Biochemist: What is the starting design, and how does it sit?

Structural biologist: It is an antibody Fv against the sulfurtransferase TusD, numbered sequentially along each chain. Structures and effects on binding all come from computation, not experiment.

Biochemist: The target sequence is MARFVLSLHTPPSDHDSTQRIIKFAHACLAQGHTIDALFLYQNGIYHASTHFELASDELQIPMHWQQLADKNINLMLCVTAAEKRGLSTSQTGVFTVAGLAEFAMLASDADKWIQFK

The starting Fv is VH: QVQLVQSGAEVKKPGSSVKVSCKASGDSISNFLISWVRQAPGQGLEWMGGILPMVDRTNYAPKFQDTVTITADKSTNTVYMEMRSLRSEDTAVYYCASRNVFIPIPELGGPWGQGTLVTVSS VL: QSALTQPASVSGSPGQSITISCTGTSSDPVNRDVISWYQQHPGKAPKLMIFDVSERPSGVSNRFSGSKSGNTASLTISGLQVEDEADYYCSSKDSKGRGYVFGGGTKLTVL

Here is the predicted structure of the unmutated complex.
């Protein structure tokens, strides 16, 4: 049993990395591990945007984030990365806004940190 | 890249205290977990404690919790380890060691300081 | 309280493979998945060789490999070279998950 932190660095349009982190998160929990946080960083913050249009085959991505939130995974986004990219932090869906200090603490305490780029 | 340079060797009497410095250059100590590891002559490595300067959080091995204080000074980019009530068995080389908290290597992968010999003798 | 046990010494000849064991007694299952190995040459600071049981940092030779079976982690050095002569320490997180523990160390002699 291990404590995980996951980070996603790529936008929703990167289907490969998006599918990998979602599949990994579900498999991780199914194997009895914990995920202390899933952290959106760099271009990953666009997963929290409420202003992009999705093609019909992309409508599954927001549903997958909701499924992970329903499993009590702490879904977070980096406030600094959002500000640098001009993204509003007032409506971020299931993602909560966090600073680099909170991420550093979670990553320091975790057994494993897996980056999805 | 970050580099860690420690203060020079010290000779101390039993019952006194020592404060070893670990100065970083090339990067901010706020990006790192800084730990202190000691090694008595001819002996193995012993983790003493660490600090996460970004949030000023310390953690100590139970053996050292009452005699060691680790602090950080962000303005000088320096971490300090103070050990009180020194005894002869505290004679050791003291290392500061770092882990970049923004790189997913969860171990003390470096850099390490060069070590500071503290000799405690009457 | 967890302790990591290593043999005091091992030896091998150039070109051979050797294995250094690290046996944990940790009561916390987390410790078994976060085993690391450090190399220390005389008078120098330790260098991380393996983390997370089997992962190599950038710049570490693939002659160094790690594995785990049950409560015992192993560092294997293949194709031994004279410069591999050093002390080797295993390490894990402590039972609370925020500190570290080291094994007692193993002196590798290359004959």
């Amino acid at each position: 049993m291990a404590r995980f932190v996951l980070s996603l660095h790529t936008p929703p349009s990167d289907h490969d990395s998006t599918q990998r982190i979602i599949k990994f998160a579900h498999a991780c929990l199914a194997q009895g591990h914990t995920i202390d946080a899933l952290f959106l960083y760099q271009n990953g913050i666009y997963h929290a945007s409420t202003h992009f249009e999705l093609a019909s085959d992309e409508l599954q991505i927001p549903m997958h984030w909701q499924q992970l939130a329903d499993k009590n995974i702490n879904l977070m986004l980096c406030v600094t990365a959002a500000e640098k990219r001009g993204l509003s932090t007032s409506q971020t869906g299931v993602f909560t806004v966090a600073g680099l200090a909170e991420f550093a603490m979670l990553a320091s305490d975790a057994d494993k940190w897996i980056q999805f780029k | 890249q970050v580099q860690l340079v420690q203060s020079g060797a010290e000779v101390k009497k039993p019952g006194s205290s020592v404060k070893v410095s670990c100065k970083a250059s090339g990067d901010s100590i706020s990006n790192f977990l800084i730990s202190w590891v000691r090694q008595a002559p001819g002996q193995g490595l012993e983790w003493m404690g660490g600090i996460l300067p970004m949030v000023d959080r310390t953690n100590y091995a139970p053996k050292f919790q009452d005699t060691v204080t680790i602090t950080a000074d962000k303005s000088t980019n320096t971490v300090y380890m103070e050990m009180r009530s020194l005894r002869s068995e505290d004679t050791a080389v003291y290392y500061c060691a770092s882990r970049n908290v923004f790189i997913p290597i969860p171990e003390l992968g470096g850099p390490w300081g060069q070590g500071t010999l503290v000799t405690v003798s009457s | 309280q967890s302790a990591l046990t290593q043999p005091a010494s091992v030896s091998g000849s150039p070109g051979q493979s050797i294995t250094i064991s690290c046996t944990g007694t940790s009561s916390d299952p987390v410790n078994r998945d976060v085993i690391s190995w450090y190399q220390q040459h005389p008078g120098k600071a330790p260098k991380l060789m393996i983390f997370d049981v089997s992962e190599r940092p950038s710049g570490v030779s693939n002659r160094f490999s790690g594995s785990k079976s049950g409560n015992t982690a192993s560092l294997t050095i293949s194709g031994l070279q004279v410069e591999d002569e050093a002390d080797y320490y295993c390490s894990s997180k402590d039972s609370k998950g925020r500190g570290y523990v080291f094994g007692g160390g193993t002196k590798l002699t290359v004959l």

Structural biologist: VH covers a mostly nonpolar target helix, Leu100 to Met105, and reaches strand residues Trp113 and Gln115. Both chains meet the polar stretch between them, where VH Arg57 and VL Arg98 form salt bridges with target Asp109.

Biochemist: What do VH F102E and P106S do?

Structural biologist: In CDR-H3, Phe102 rests against target Leu100, Phe103 and Ala104, while Pro106 grazes Asp111. The predicted effect is strongly negative, with no reliable docking. Burying a carboxylate in that nonpolar patch is probably costly.

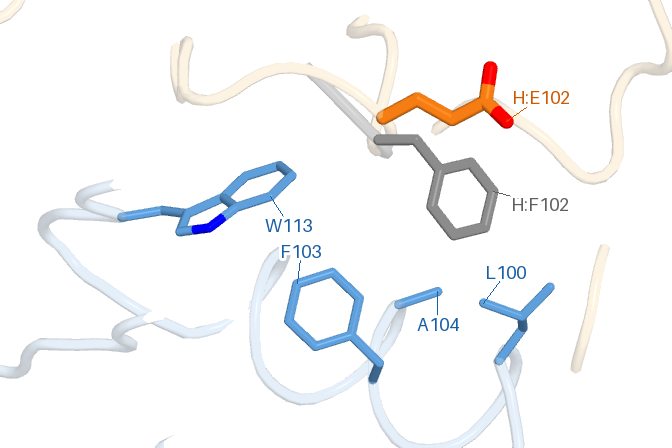
VH F102E overlaid on the baseline pose near target Leu100, Phe103, Ala104 and Trp113, with the old side chain gray, the new orange and the target blue. Each close-up shows one of several predicted models, with close polar atoms joined by dashes; the text follows the consensus of the predictions, so the two can differ.

Biochemist: And VH F102Y with VL R98F?

Structural biologist: These replace the same ring and a salt bridge to target Asp109. The modelled interaction gets weaker. Tyr102 keeps only Leu100, and Phe98, lacking a charge, merely skims Ser108 and Asp109. Either loss could be responsible.

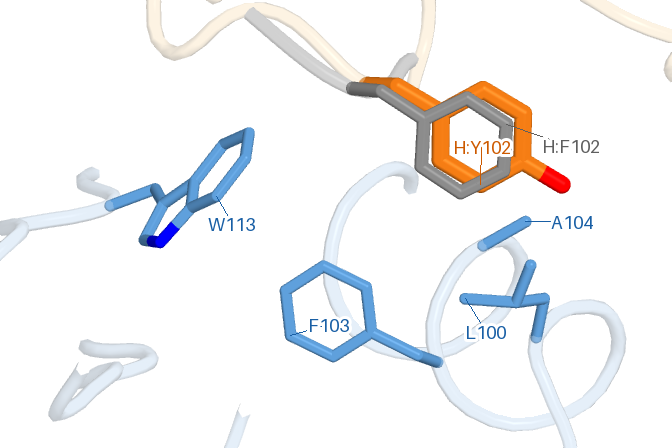
VH F102Y near target Leu100, Phe103, Ala104 and Trp113.

Biochemist: What about VH E107T with VL P57A?

Structural biologist: Neither original residue steadily contacts the target. The pair is computed to be favorable and becomes the baseline. The replacements make no lasting contact either, but VH Met54 gains target Leu100, and the VL Asp33 backbone hydrogen-bonds to Lys112. Any benefit seems indirect.

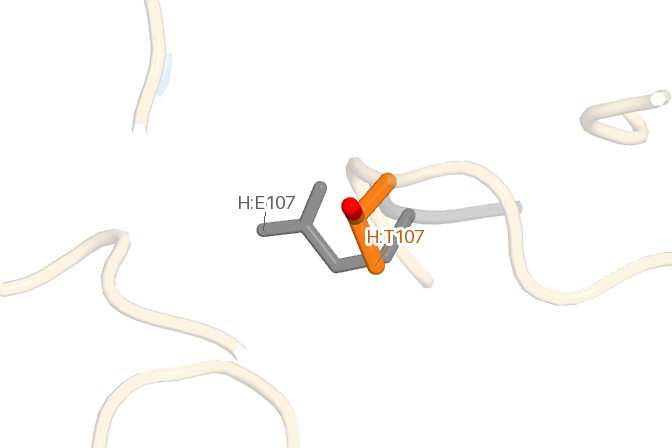
VH E107T, with no target residue close enough to draw.

Biochemist: Suppose we combine VH P104T with VL V34N and K93Y?

Structural biologist: Pro104 lies against target Trp113 and Gln115, Val34 meets Asp111, and Lys93 hydrogen-bonds to the backbone from Ser108 to Ala110. The modelled interaction becomes much weaker, and the placement is uncertain. Tyrosine may poorly replace an amine among backbone carbonyls, though three contact residues change together.

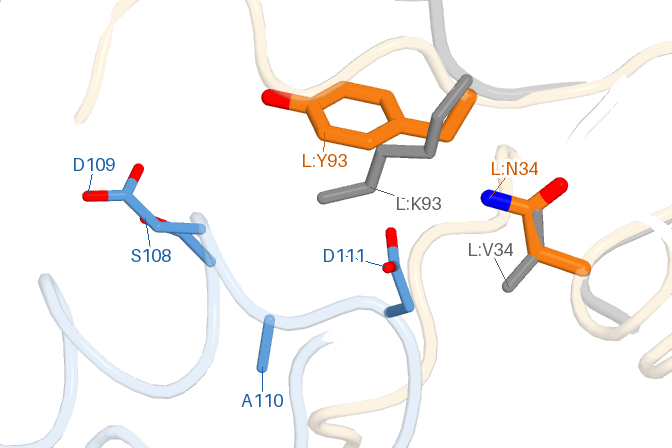
VL K93Y and V34N overlaid on the baseline pose near target Ser108 to Asp111.

Biochemist: How about VH R57K and V101I with VL K93R?

Structural biologist: Arg57 bonds to target Ser108 and Asp109, Val101 touches Ala104, and Lys93 holds that backbone stretch. This mutant is computed to be highly unfavorable, with no dependable pose. Charges are preserved, so side-chain shape and reach probably matter.

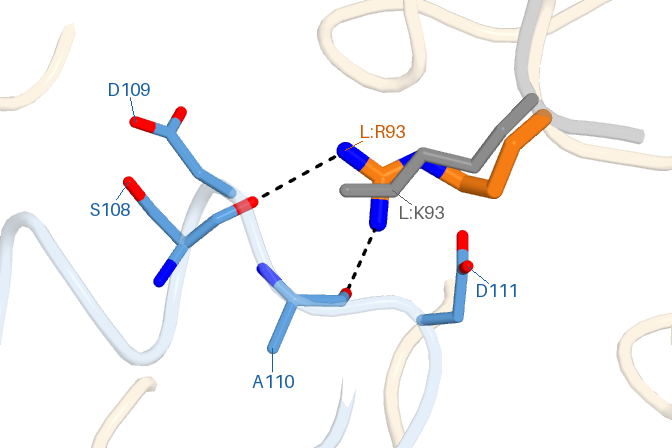
VL K93R near target Ser108 to Asp111.

Biochemist: And VH R57K with V101L?

Structural biologist: The same contacts with target Ser108, Asp109 and Ala104 are involved, while VL Lys93 stays. The predicted effect is again strongly negative, without a settled fit. Lysine may not reproduce arginine's hydrogen bonds, or anything larger than valine may crowd the helix.

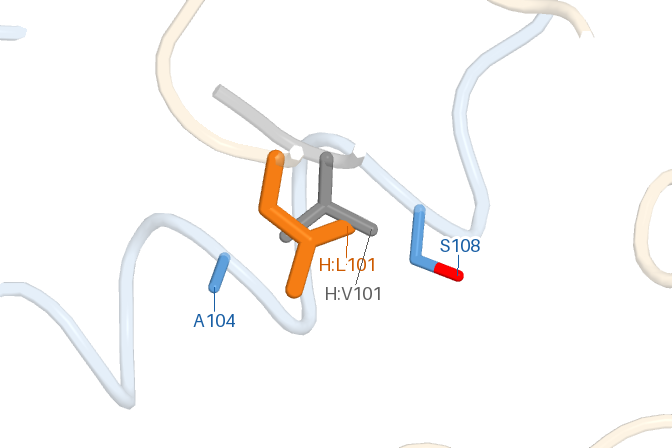
VH V101L near target Ala104 and Ser108.

Biochemist: What happens with VH F102L and VL D33V?

Structural biologist: Phe102 covers the nonpolar patch, and Asp33 lies against target Lys112, bonding through its own backbone. The modelled interaction weakens. Leu102 reaches only Leu100, Val33 loses Lys112, and VH Met54 trades Leu100 for Ala104. Leucine likely covers less of the patch than a ring.

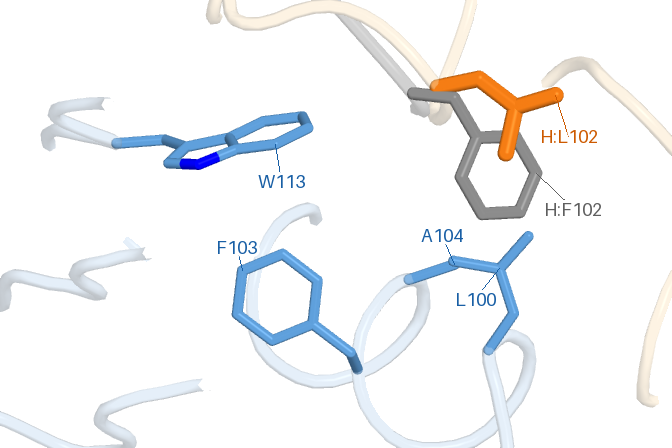
VH F102L near target Leu100, Phe103, Ala104 and Trp113.

Biochemist: What of VH M54I with VL N31K?

Structural biologist: Met54, in CDR-H2, contacts target Leu100 and Ala101; Asn31 brushes Met1, Ala2 and Asp111. The predicted effect is positive, making this the baseline. Ile54 meets Ala101 and Ala104. Lys31 has no steady partner, but neighboring VL Arg32 now touches Met1, Ala2 and Asp111. This repacking may outweigh lost backbone hydrogen bonds involving Lys112 and Asp109.

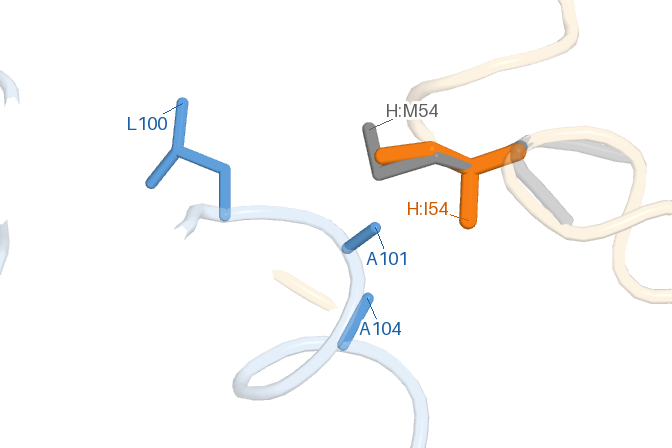
VH M54I near target Leu100, Ala101 and Ala104.

Biochemist: How do VL D33N, K93I and K96R fare?

Structural biologist: Asp33 now forms a salt bridge with target Lys112, Lys93 bonds to the Ser108 and Ala110 backbone, and Lys96 grazes Arg3. The combination is computed to be very unfavorable and yields no trustworthy complex. Plausibly, asparagine forfeits the charge pair and isoleucine the hydrogen bonds.

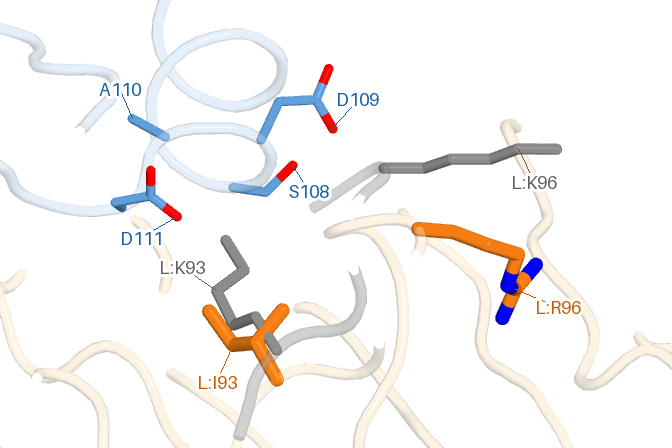
VL K93I and K96R near target Ser108 to Asp111.

Biochemist: And VH F102L and P104I with VL G97E?

Structural biologist: Phe102 sits on the target helix, Pro104 on Trp113 and Gln115, and Gly97 lightly touches Ser108 and Asp109. The modelled interaction gets far weaker, leaving the arrangement unclear. Losing proline may loosen CDR-H3, and glutamate could repel Asp109.

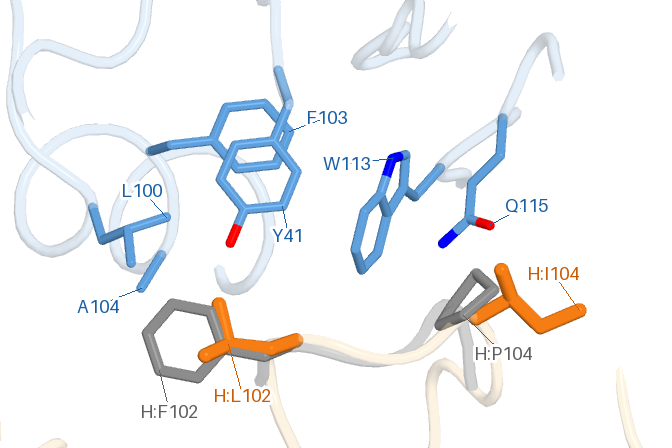
VH F102L and P104I near target Tyr41, Leu100, Phe103, Ala104, Trp113 and Gln115.

Biochemist: What about VH S30N and I103G?

Structural biologist: Ser30 has no stable contact, and Ile103 only skims target Trp113. The predicted effect is negative. Those contacts are unchanged, yet VH Val101 loses Ala104, Phe102 loses Phe103, and Pro104 loses Trp113. Glycine's flexibility may unsettle the loop.

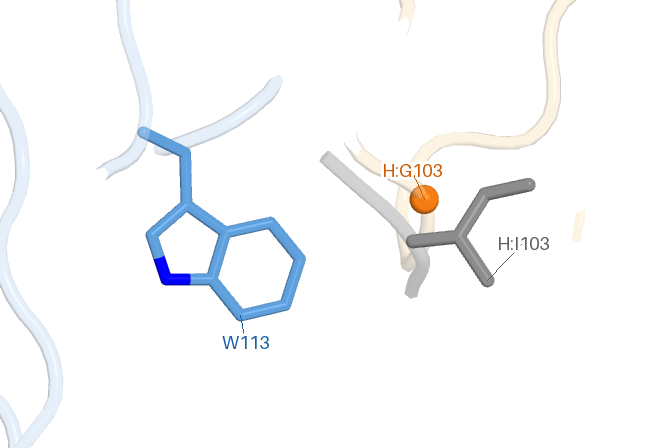
VH I103G near target Trp113.

Biochemist: Now take VH L52I with VL D33S.

Structural biologist: Leu52 leans on target Met105, and Asp33 pairs with Lys112. The modelled interaction is much weaker, with no credible docking. Serine cannot make the salt bridge, and isoleucine's branching may fit Met105 poorly.

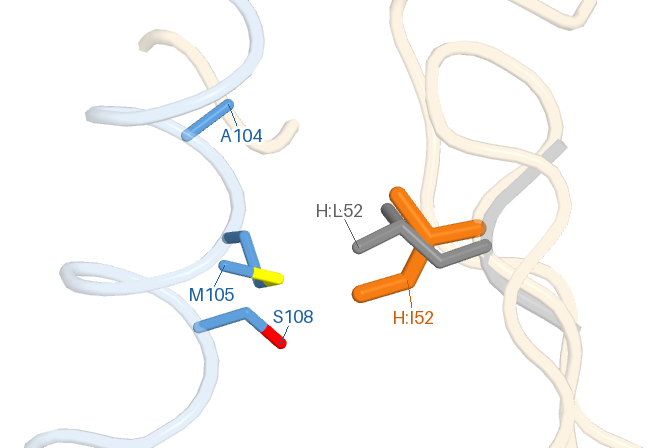
VH L52I near target Ala104, Met105 and Ser108.

Biochemist: And VH V55A and F102W with VL D52S?

Structural biologist: Val55 touches target Met105, Phe102 the nonpolar patch, and Asp52 just reaches Asp111. Together they are computed to be favorable and form the new baseline. Ala55 and Trp102 keep those partners, while Ser52 makes no steady contact. VH Ile54 gains Leu100 and the VL Ser95 backbone bonds to Arg3, though hydrogen bonds from VH Arg57 to Ser108 and VH Arg99 to Ala107 disappear. A broader ring may fill the patch better, and removing an acid near Asp111 may ease repulsion.

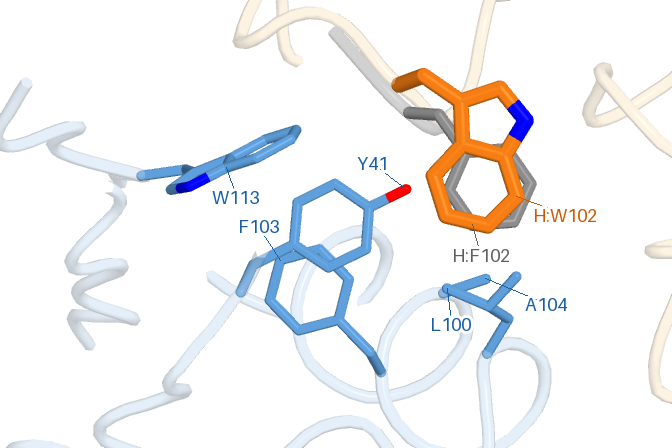
VH F102W near target Tyr41, Leu100, Phe103, Ala104 and Trp113.

Biochemist: What follows from VH L52F and R57I?

Structural biologist: Both original residues contact target Met105, and Arg57 also pairs with Asp109. The predicted effect is strongly negative. Phe52 adds Ala104 and Ile57 keeps Met105, but the salt bridge vanishes, and VH Trp102 loses Phe103. Extra nonpolar contact apparently cannot compensate.

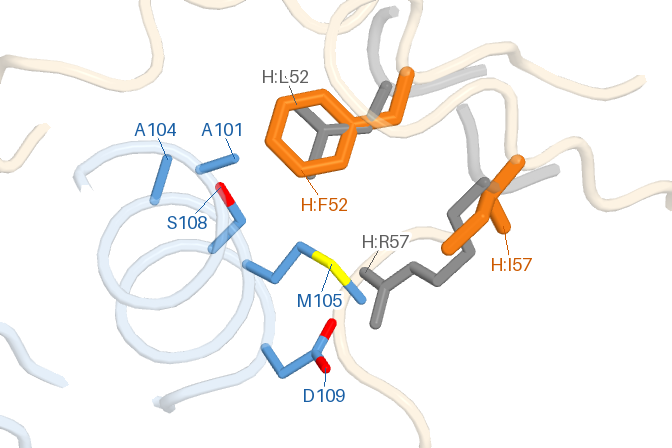
VH L52F and R57I near target Ala101, Ala104, Met105, Ser108 and Asp109.

Biochemist: How about VH W102D with VL G97K?

Structural biologist: Trp102 covers target Leu100, Phe103 and Ala104; Gly97 brushes Arg3, Ser108 and Asp109. This is computed to be highly unfavorable, with the orientation unresolved. Aspartate, like glutamate, probably suits the patch badly, and lysine may not fit where glycine does.

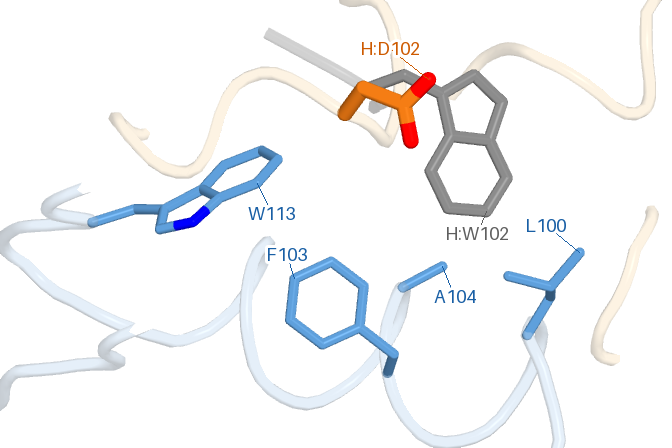
VH W102D overlaid on the baseline pose near target Leu100, Phe103, Ala104 and Trp113.

Biochemist: And VH W102F and I103E with VL R32F?

Structural biologist: Trp102 occupies the patch, Ile103 grazes target Trp113, and Arg32 touches Ala2 and forms a salt bridge with Asp111. The modelled interaction gets weaker. Phe102 and Glu103 retain their partners, but Phe32 disengages, and VL loses its bonds to Lys112 and Arg3. That points to the VL side, without isolating it.

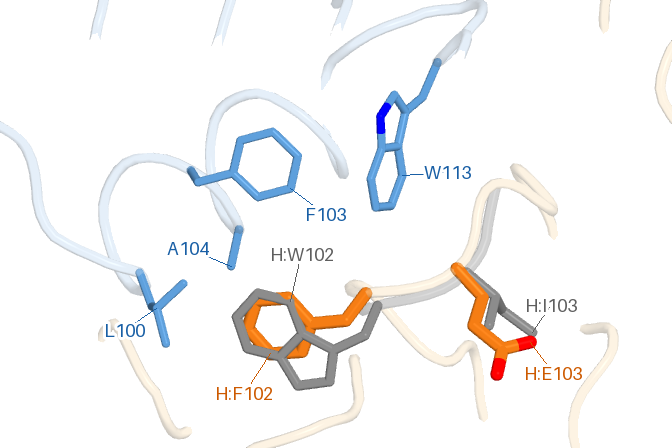
VH W102F and I103E near target Leu100, Phe103, Ala104 and Trp113.

Biochemist: Which design comes out best?

Structural biologist: The one carrying VH M54I, V55A, F102W and E107T with VL N31K, D52S and P57A. Its predicted binding is far better than the start's, and its interface is confidently modelled.

Its sequence is VH: QVQLVQSGAEVKKPGSSVKVSCKASGDSISNFLISWVRQAPGQGLEWMGGILPIADRTNYAPKFQDTVTITADKSTNTVYMEMRSLRSEDTAVYYCASRNVWIPIPTLGGPWGQGTLVTVSS VL: QSALTQPASVSGSPGQSITISCTGTSSDPVKRDVISWYQQHPGKAPKLMIFSVSERASGVSNRFSGSKSGNTASLTISGLQVEDEADYYCSSKDSKGRGYVFGGGTKLTVL

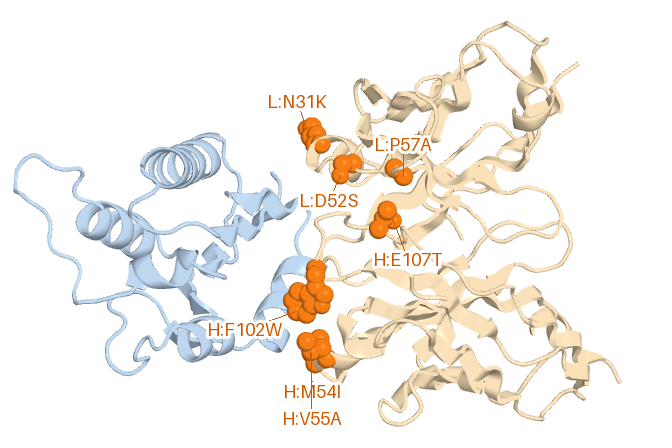
The final complex, target pale blue and binder pale orange, with side chains that differ from the start as orange spheres.

Biochemist: So what does this target want?

Structural biologist: No substitution appears alone, so individual credit is uncertain. The predictions favor a large, nonpolar aromatic at VH 102 over target Leu100, Phe103 and Ala104, with aliphatic residues at VH 52, 54, 55 and 101 along the helix. They favor Ile103 and Pro104 in CDR-H3 beside target Trp113.

Around that core, they favor matched charges: VH Arg57 and VL Arg98 for target Asp109, VL Arg32 for Asp111, and VL Asp33 for Lys112, with VH Arg99 and VL Lys93 bonding to the target backbone. They argue against acids at VH 102, charged replacements for VL Gly97, giving up those salt bridges, and assuming that similar side chains are interchangeable.